The target is an HPt domain-containing protein from Arthrobacter.

Target sequence: MNTSSLPLVSMDSLRELEESLDGQSVLCRGFVHRYVQMWPQRLCRIKVAVNSHQWDEATEAALSLFSSSAMVGAEQLGQLAGDLVELLKQRHFEGASDYLAALALCGDRTAVELEDSYVQSTA

Starting nanobody, numbered sequentially along the chain: QLQLVESGGGLVQAGGSLRLSCTASGSTIGMGWFRQGPGKEREFVAYIIVSGGRTYYADSVKGRFTISRDNAKNTLYLQMNSLKSEDTAVYYCAAIGLFNFGDNVWGKGTRVTVSS

Predicted complex (target, then binder):
């Protein structure tokens, strides 16, 4: 759980996403906005799976979060998702539950940062 | 719409090897393998994050299975070595498409049977 050296959001990653969309910055901003809108549902899915001890479902949800986070440059949130995958593999109940509060805070901050710094910024 | 087609399953003796393939019809941001053994719930096997290429493995397959992806063919592979009877399962390809955030799209599955 060492995210202190990572940016909350990587602009290099967002630039790479724009390039993969042929430089269509409006399309890219819409894509990132949807990522932001989905965050509460992703958190809920992870919480439900962890609290129900559905470890493989929780792993699937965490990998989904990591994949999406990596694409939009949410490096801290992505790192927490990846760390959660490792905890879930080792059956660390208490460690996974302790991560939920940190995950929620990081994801909330990430959503605000992406919205304010990228989605709403002038193209 | 993203579609996934698996292949490569079959019958193999314990200690043997198989290579599974999964071809995606569109762009993906993450791809992986899950499996469901007889009378069991679906379980995670291996996953690759397309951005950066980071891989994850279930402890039960680490060191024996290798996940990889061919970007040009949009195809995911699972090389399975040193197969054990407990690896017997239907193996499902899963992927997250570029435009369908949140939910995996699943293939129909390919059956792997490991005989003693």
């Amino acid at each position: 759980m060492n995210t202190s050296s990572l940016p909350l959001v990587s602009m290099d990653s967002l630039r790479e996403l724009e390039e993969s969309l042929d430089g269509q910055s409006v399309l890219c901003r819409g894509f990132v906005h949807r990522y932001v809108q989905m965050w509460p549902q992703r958190l809920c899915r992870i919480k439900v799976a962890v609290n129900s001890h559905q470890w493989d479902e929780a792993t699937e949800a965490a990998l989904s979060l990591f994949s999406s986070s990596a694409m939009v440059g949410a490096e801290q949130l992505g790192q927490l998702a990846g760390d959660l995958v490792e905890l879930l593999k080792q059956r660390h109940f208490e460690g996974a539950s302790d991560y939920l509060a940190a995950l929620a805070l990081c994801g909330d901050r990430t959503a605000v940062e992406l919205e304010d710094s990228y989605v709403q910024s002038t193209a | 719409q993203l579609q996934l087609v698996e292949s490569g399953g079959g019958l193999v003796q314990a200690g043997g090897s198989l290579r599974l393939s999964c071809t995606a019809s569109g762009s993906t941001i993450g791809m992986g393998w899950f499996r469901q053994g007889p009378g069991k719930e679906r379980e995670f096997v291996a996953y690759i994050i397309v951005s950066g290429g980071r891989t994850y493995y279930a402890d039960s397959v680490k060191g024996r299975f290798t996940i990889s992806r061919d970007n040009a063919k949009n195809t995911l592979y699972l090389q399975m070595n040193s197969l054990k009877s407990e690896d017997t399962a239907v193996y499902y390809c899963a992927a997250i498409g570029l435009f369908n955030f949140g939910d995996n799209v699943w293939g129909k599955g390919t059956r792997v049977t490991v005989s003693s």

All structures and binding changes described here are computational predictions, not laboratory observations.

Is the Tyr56Ile variant predicted to outperform the starting nanobody in binding the target? No, it underperforms. The binder's Tyr56 lies against a helical patch made of target Leu63, Phe66, Gly82, Val85 and Glu86. Isoleucine keeps Phe66 and Val85 and reaches target Lys89, but lets go of the rest, and hydrogen bonds to target Asp56 and Glu60 disappear elsewhere. A branched side chain probably covers this patch less well than a flat ring. The starting nanobody remains the parent sequence.

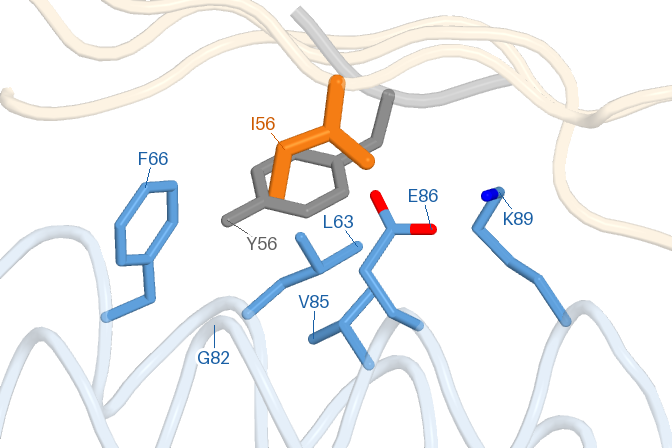
Tyr56Ile near target Leu63, Phe66 and Val85, with the old side chain in gray, the new one in orange and target residues in blue. These views use one predicted model apiece and draw its polar contacts as dashes; the discussion ignores those that don't recur across predictions.

Does the variant with Ser51Phe, Ile96Asn and Asn104Tyr show higher predicted affinity than the parent sequence? No, much lower. In the parent, Ser51 touches target Ala70, Ile96 touches target Ser64, and Asn104 hydrogen-bonds to target Glu60. The variant cannot be placed reliably on the target. Crowding by the new rings or loss of nonpolar packing could be responsible, but their effects cannot be separated.

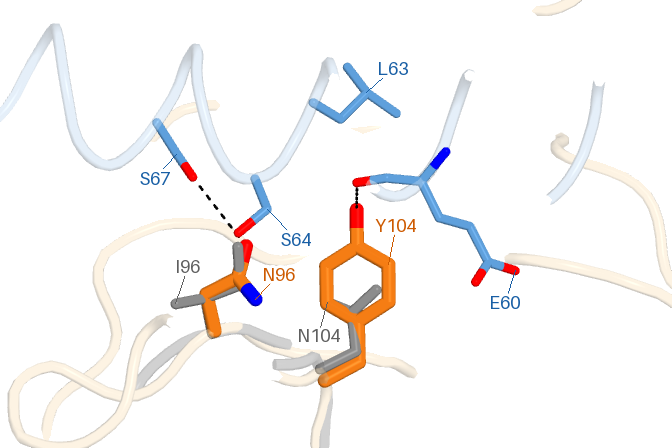
Asn104Tyr and Ile96Asn, with target Glu60, Leu63, Ser64 and Ser67.

Does Phe101Val leave predicted binding better or worse than in the parent sequence? Worse. Both side chains touch target Phe31, although valine offers less surface. Farther away, binder Ser51 loses target Ala70, and binder Tyr56 loses target Gly82 and Glu86. The cost may therefore come partly from a change in how the rest of the binder sits.

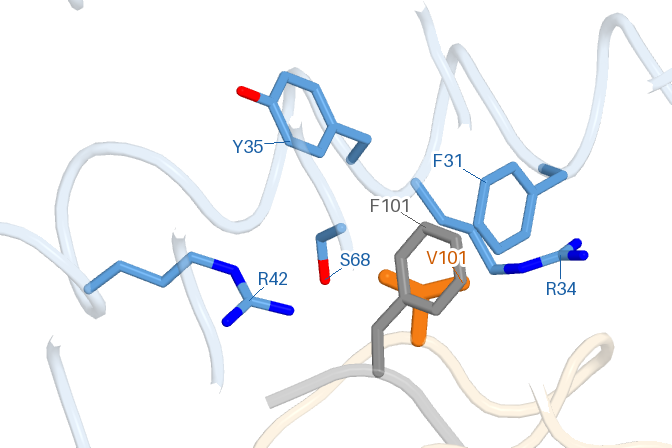
Phe101Val, with target Phe31, Arg34, Tyr35 and Arg42.

How does the variant with Arg54Lys, Tyr56His and Asn104Ser stack up against the parent sequence? Far behind it in predicted binding. The parent's Arg54 and Tyr56 both rest on target Phe66, while its Asn104 bonds to target Glu60. Lysine lacks arginine's flat tip, histidine is smaller and more polar than tyrosine, and serine has less reach than asparagine. Any of these could matter, and no dependable complex emerges to show which.

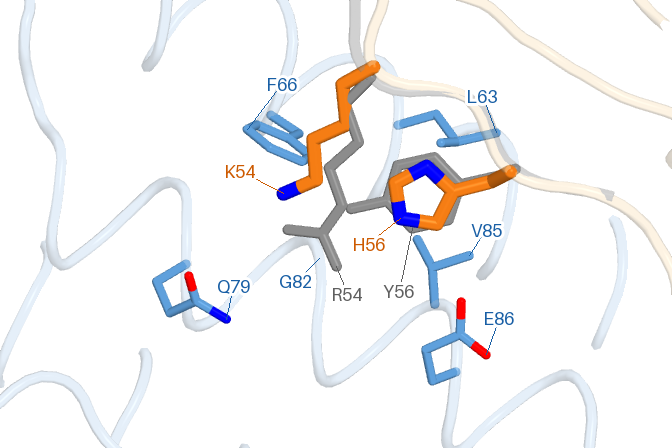
Tyr56His and Arg54Lys, laid onto the parent's pose beside target Leu63, Phe66, Gly82 and Val85.

Does Ile29Trp disrupt the binder's association with the target? No, association is predicted to improve. Binder Ile29 touches target Ser67, Ser68 and Met71, whereas tryptophan leaves the serines and spans Met71 and Leu17. Its large ring plausibly suits these nonpolar partners. Binder Tyr47 also gains a hydrogen bond to target Ser67, and binder Arg54 a salt bridge to target Asp83. These gains apparently outweigh some lost packing and the approach of binder Glu43 to the similarly charged target Asp56. Ile29Trp is carried forward into the parent sequence.

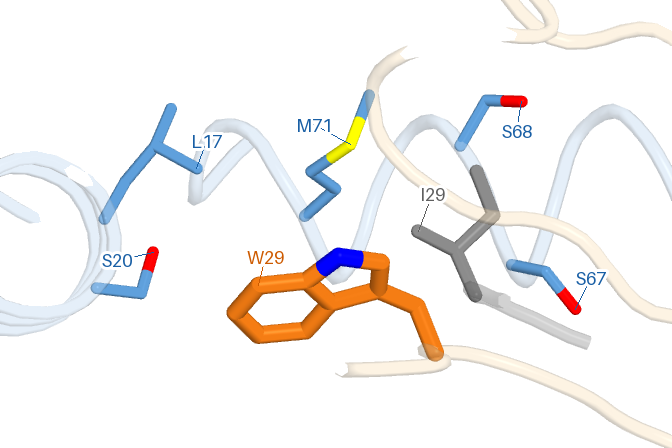
Ile29Trp, with target Leu17, Ser67, Ser68 and Met71.

Is it fair to say that the Tyr47His variant outperforms the parent sequence? No, its predicted binding is far weaker. Like tyrosine, histidine touches target Leu63 and hydrogen-bonds to target Ser67, so the local contacts do not explain the drop. The effect may be indirect, since binder Phe44 loses its backbone hydrogen bond to target Asp56, and binder Arg54 its salt bridge to target Asp83.

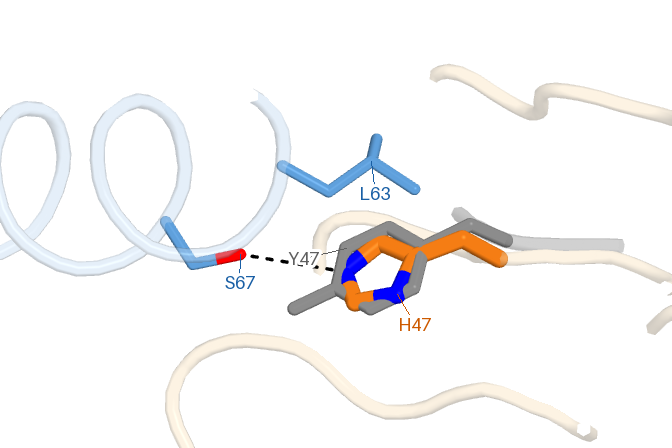
Tyr47His, with target Leu63 and Ser67.

Do Tyr47Arg, Ile49Thr and Arg54Leu together enhance affinity over the parent sequence? No, computed affinity is greatly diminished. In the parent, Tyr47 meets target Leu63 and Ser67, Ile49 meets target Phe66, and Arg54 pairs with target Asp83. The variant has no trustworthy bound arrangement. Bringing charge and polarity to a nonpolar surface while removing a salt bridge is a plausible cause, though no single mutation can be blamed.

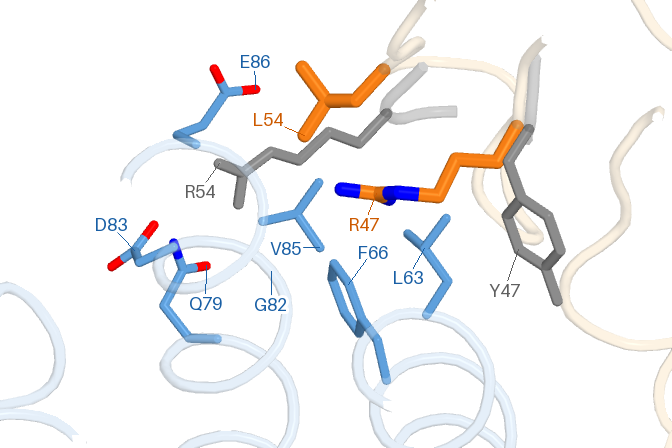
Tyr47Arg and Arg54Leu, laid onto the parent's pose beside target Leu63, Phe66 and Asp83.

Is the binder expected to hold the target better or worse with Tyr56Leu? Much worse. The parent's tyrosine covers its helical patch and hydrogen-bonds to the backbone of target Gly82. Leucine retains only target Phe66. The binder shifts, giving up its hydrogen bond to target Asp56 and its salt bridge to target Asp83. As with isoleucine, being hydrophobic seems insufficient at this position.

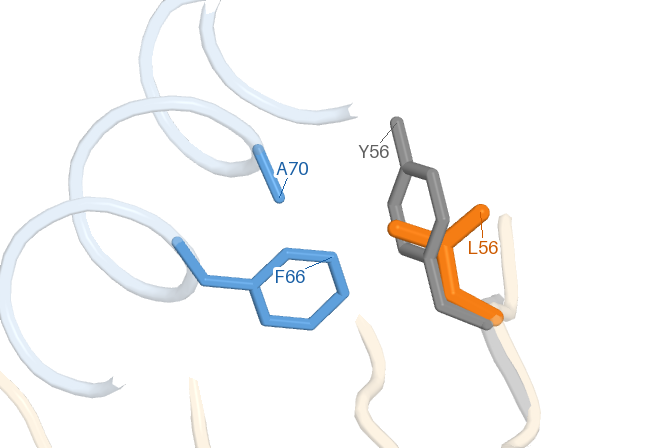
Tyr56Leu, with the parent laid onto the new pose beside target Phe66 and Ala70.

Where does the variant with Trp29Gln, Leu98Trp and Gly102Tyr stand against the parent sequence? Far behind on modelled binding. Gln29 keeps target Met71 but loses Leu17. Trp98 picks up Leu17 while retaining target Leu21, Phe31 and Met71, and Tyr102 adds packing against target Met38 and Arg42. A salt bridge to target Arg45 appears, but the links to target Ser67 and Asp83 break. Extra contact in one region may come at the expense of fit in another.

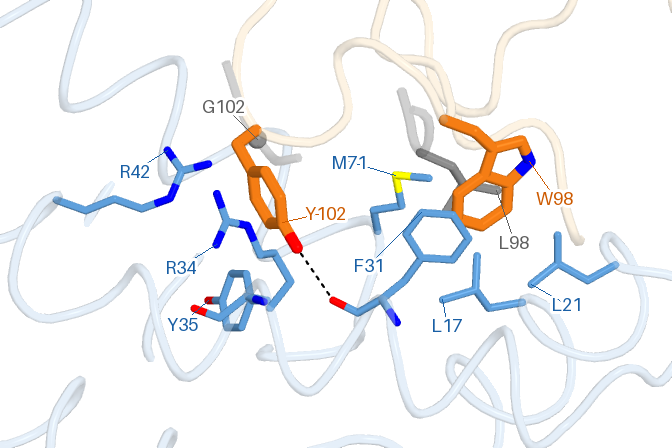
Leu98Trp and Gly102Tyr, with target Leu17, Leu21, Phe31, Arg42 and Met71.

Do Trp29Asn, Ile49Leu and Leu98Met disrupt association with the target? Yes, severely, according to the prediction. Asn29 holds target Met71 without reaching Leu17, and Met98 abandons target Leu21 and Phe31 and only grazes Met71. Leu49 keeps target Phe66 and adds Ser67, while the salt bridge to target Asp83 is lost. Thinner coverage of the nonpolar cluster around Met71 is a likely contributor.

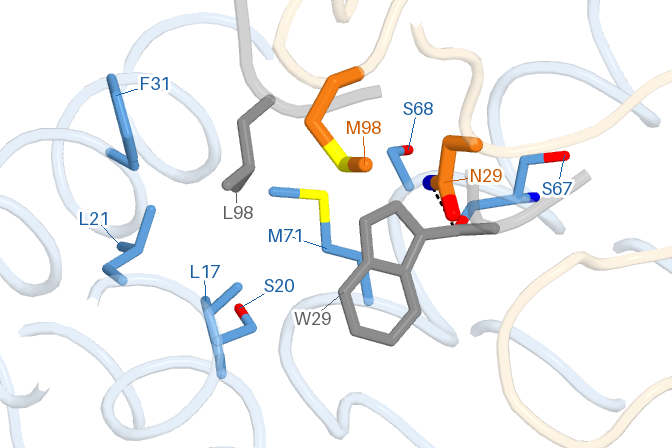
Leu98Met and Trp29Asn, with target Leu17, Leu21, Phe31 and Met71.

Does the variant with Tyr56Phe, Ile96Val and Phe101Leu outperform the parent sequence? Yes, it is predicted to bind better. Phe56 keeps a ring against target Leu63, Phe66, Gly82 and Val85, giving up the Glu86 contact and the hydroxyl's hydrogen bond. Val96 stays on target Ser67 but leaves Ser64. Leu101 exchanges target Phe31 for Met71, keeps Arg34, and gains a backbone hydrogen bond to target Arg42. Binder Asp59 also forms a salt bridge with target Lys89. The slightly smaller, nonpolar side chains may settle together more comfortably, but none can be credited alone. All three join Trp29 in the parent sequence.

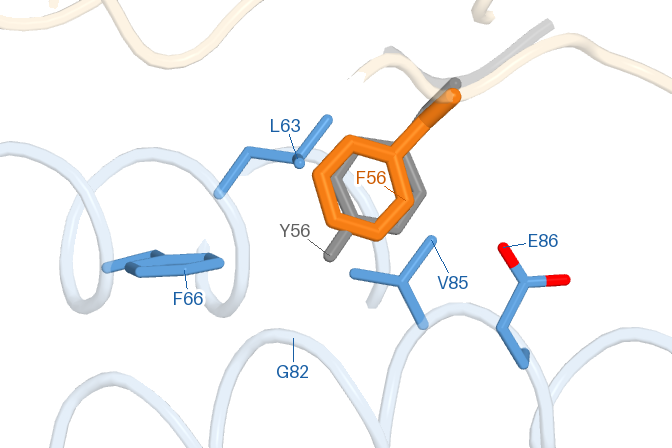
Tyr56Phe, with target Leu63, Phe66, Gly82, Val85 and Glu86.

Does the Val96Ala variant show enhanced affinity over this parent sequence? No, predicted affinity falls sharply. Binder Val96 sits against target Ser67, and with alanine the binder's position becomes uncertain. A lone methyl group may be too small to fill the space against the helix or to support the binder's own loop.

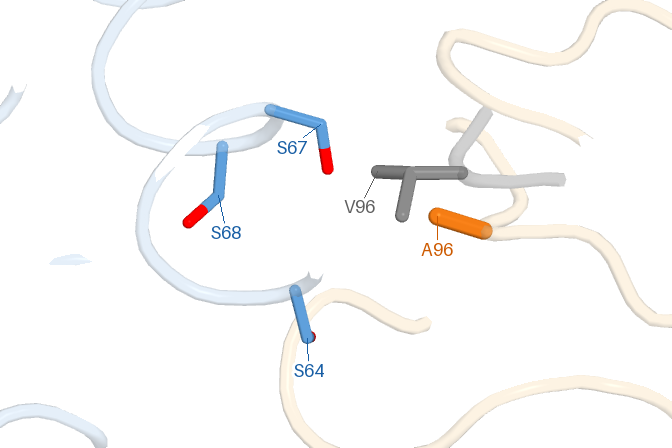
Val96Ala, with target Ser64, Ser67 and Ser68.

Do Trp29Ile, Ile49Thr and Leu101Pro leave binding better or worse than in the parent sequence? Far worse, as modelled. Ile29 keeps the tryptophan's partners and adds target Leu21 and Phe31, Thr49 moves from target Phe66 to Met71, and Pro101 lies along target Phe31, Arg34, Tyr35 and Met38. The whole binder is repositioned, with its Phe34 losing target Glu60 and its Phe44 losing target Asp56 and Thr59. The new contacts may reflect displacement more than a closer fit.

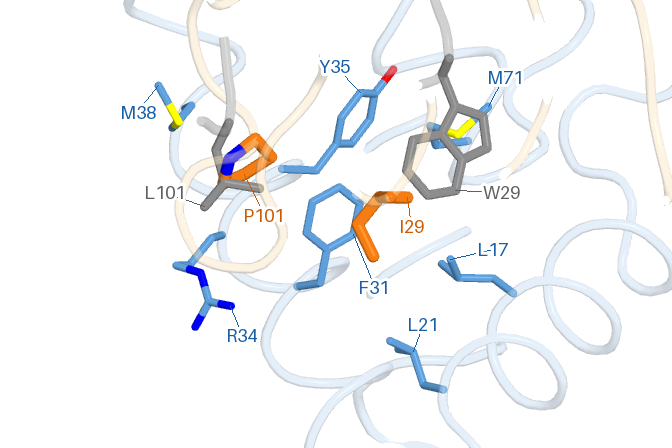
Leu101Pro and Trp29Ile, with target Leu17, Leu21, Phe31, Arg34 and Tyr35.

How does the variant with Ser51Leu, Phe56His and Phe99Val compare with the parent sequence? Its predicted binding trails by a wide margin. The parent's Ser51 just brushes target Ala70, Phe56 covers the patch around target Phe66, and Phe99 meets target Phe31. The variant's contacts cannot be read with confidence. Both variants containing His56 fare badly, which would fit a preference for a less polar ring, but each carries other mutations.

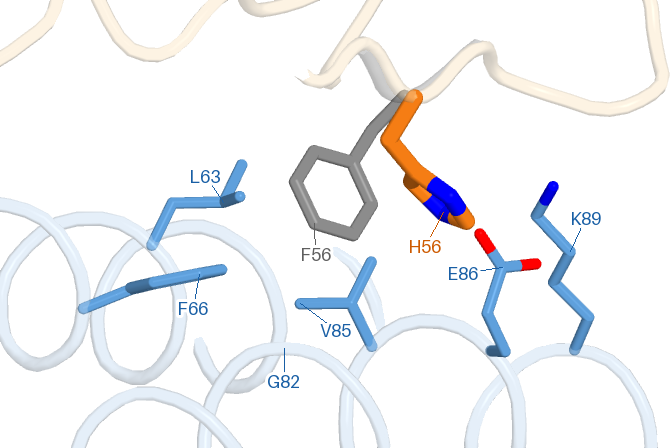
Phe56His, laid onto the parent's pose beside target Leu63, Phe66, Gly82 and Val85.

Does combining Ile49Leu, Phe56Met and Gly102Tyr disrupt association? Yes, a large loss is predicted. Leu49 keeps target Phe66 and adds Ala70, and Tyr102 lies against target Met38, Gln41, Arg42 and Arg45, where glycine makes little contact. However, Met56 loses target Leu63, and binder Phe44 loses its backbone bond to target Asp56, which binder Glu41 now approaches with a like charge. This resembles the other replacements of the ring at position 56 by an open chain, although methionine is not tested alone.

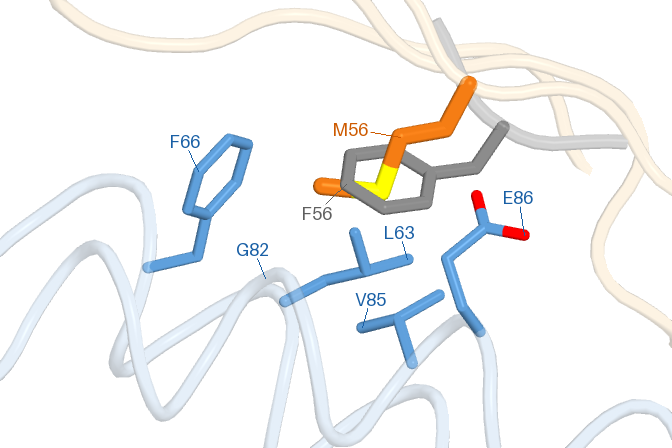
Phe56Met, with target Leu63, Phe66, Gly82 and Val85.

Can the Arg54Asn variant be said to outperform the parent sequence? No, it is predicted to bind far less well. Binder Arg54 lies across target Phe66 and Gly82 and ends in a salt bridge with target Asp83. Asparagine is short and neutral, and the variant yields no reliable complex. Length and positive charge probably both count here, though this mutation removes them together.

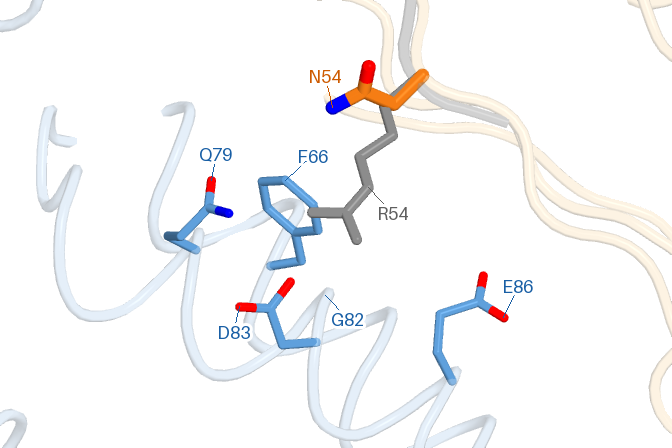
Arg54Asn, laid onto the parent's pose beside target Phe66, Gly82 and Asp83.

Does Gly97Trp raise affinity above that of the parent sequence? No, expected affinity is much reduced. Binder Gly97 only skims target Met71, and tryptophan finds no consistent partner on the target. The contacts say little about so large a loss. Glycine may allow a loop shape that a bulky residue cannot adopt.

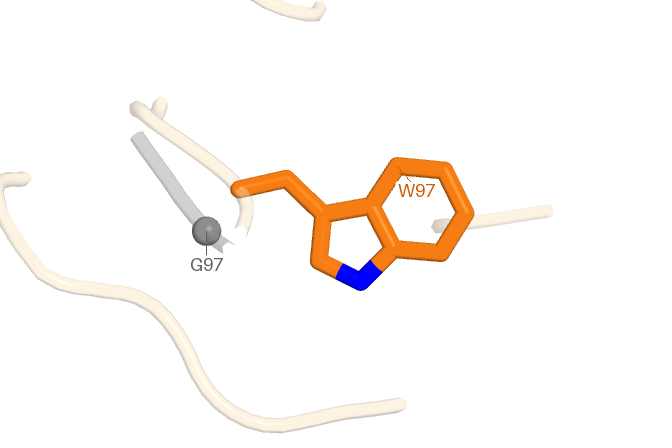
Gly97Trp, with no target residue close enough to be drawn.

Is binding better or worse with Trp29Ile, Arg54Tyr and Leu101Pro? It is predicted to be far worse than for the parent sequence. Ile29 returns to target Ser67, Ser68 and Met71, leaving Leu17. Tyr54 keeps target Phe66 but cannot form the salt bridge to Asp83. Pro101 trades target Arg34 and Met71 for Phe31, and binder Tyr47 loses its bond to target Ser67. Undoing the interactions that arrive with Trp29 probably contributes, but the individual costs are unknown.

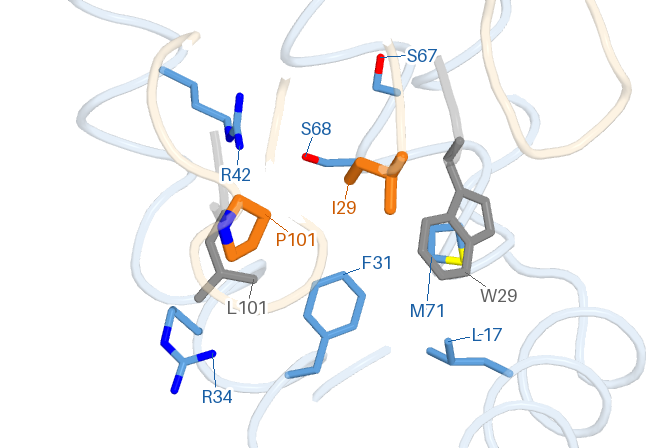
Leu101Pro and Trp29Ile, with target Leu17, Phe31, Arg34, Ser67 and Met71.

How does the Phe56Leu variant stack up against the parent sequence? Far behind it in computed binding. Leucine keeps target Phe66 and Val85 and touches Glu86, but loses Leu63 and Gly82. Once again binder Phe44 loses its backbone bond to target Asp56, and binder Glu41 comes close to that acidic residue. This single mutation supports the idea that a broad ring at position 56 helps seat the whole binder.

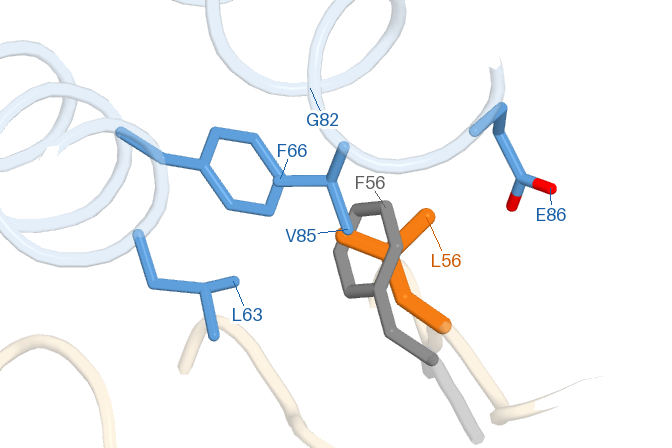
Phe56Leu, with target Leu63, Phe66, Gly82, Val85 and Glu86.

The best design overall carries Ile29Trp, Tyr56Phe, Ile96Val and Phe101Leu. It is predicted to bind far better than the starting nanobody, and its interface is modelled with confidence.

Final sequence: QLQLVESGGGLVQAGGSLRLSCTASGSTWGMGWFRQGPGKEREFVAYIIVSGGRTFYADSVKGRFTISRDNAKNTLYLQMNSLKSEDTAVYYCAAVGLFNLGDNVWGKGTRVTVSS

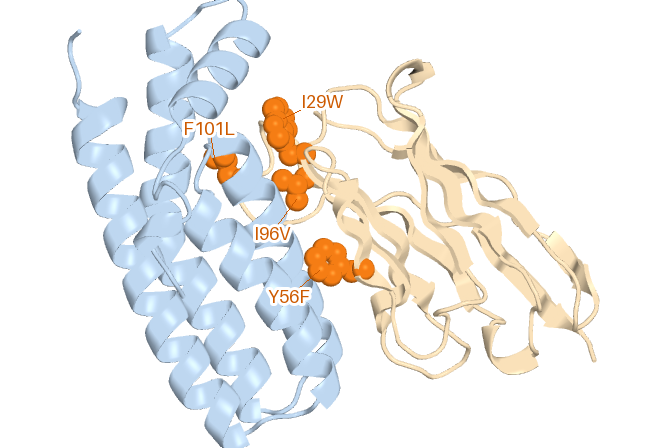
The whole final complex, with the target in pale blue, the binder in pale orange and the side chains that differ from the start as orange spheres.

Against this target, the predictions favor a binder that covers two largely nonpolar helical patches. The patch around target Leu63, Phe66 and Val85 is best served by phenylalanine or tyrosine at binder position 56, with Tyr47 alongside and a long, positive Arg54 reaching target Asp83. The patch of target Leu17, Leu21, Phe31 and Met71 favors tryptophan at binder position 29, accompanied in the best design by the nonpolar Leu98, Phe99 and Leu101. Nearby, the binder does best with a branched valine or isoleucine at 96 and with glycine kept at 97.

Polar contacts surround these patches in the favored design. Binder Arg42, Asp59 and Asp103 pair with target Glu60, Lys89 and Arg45 respectively, and the backbone of binder Phe44 bonds to target Asp56, although no variant tests these binder positions directly. The predictions argue against open-chain replacements at 56, histidine at 47, asparagine at 54, alanine at 96, tryptophan at 97 and valine at 101. They also disfavor variants that add local contacts while loosening the rest of the interface.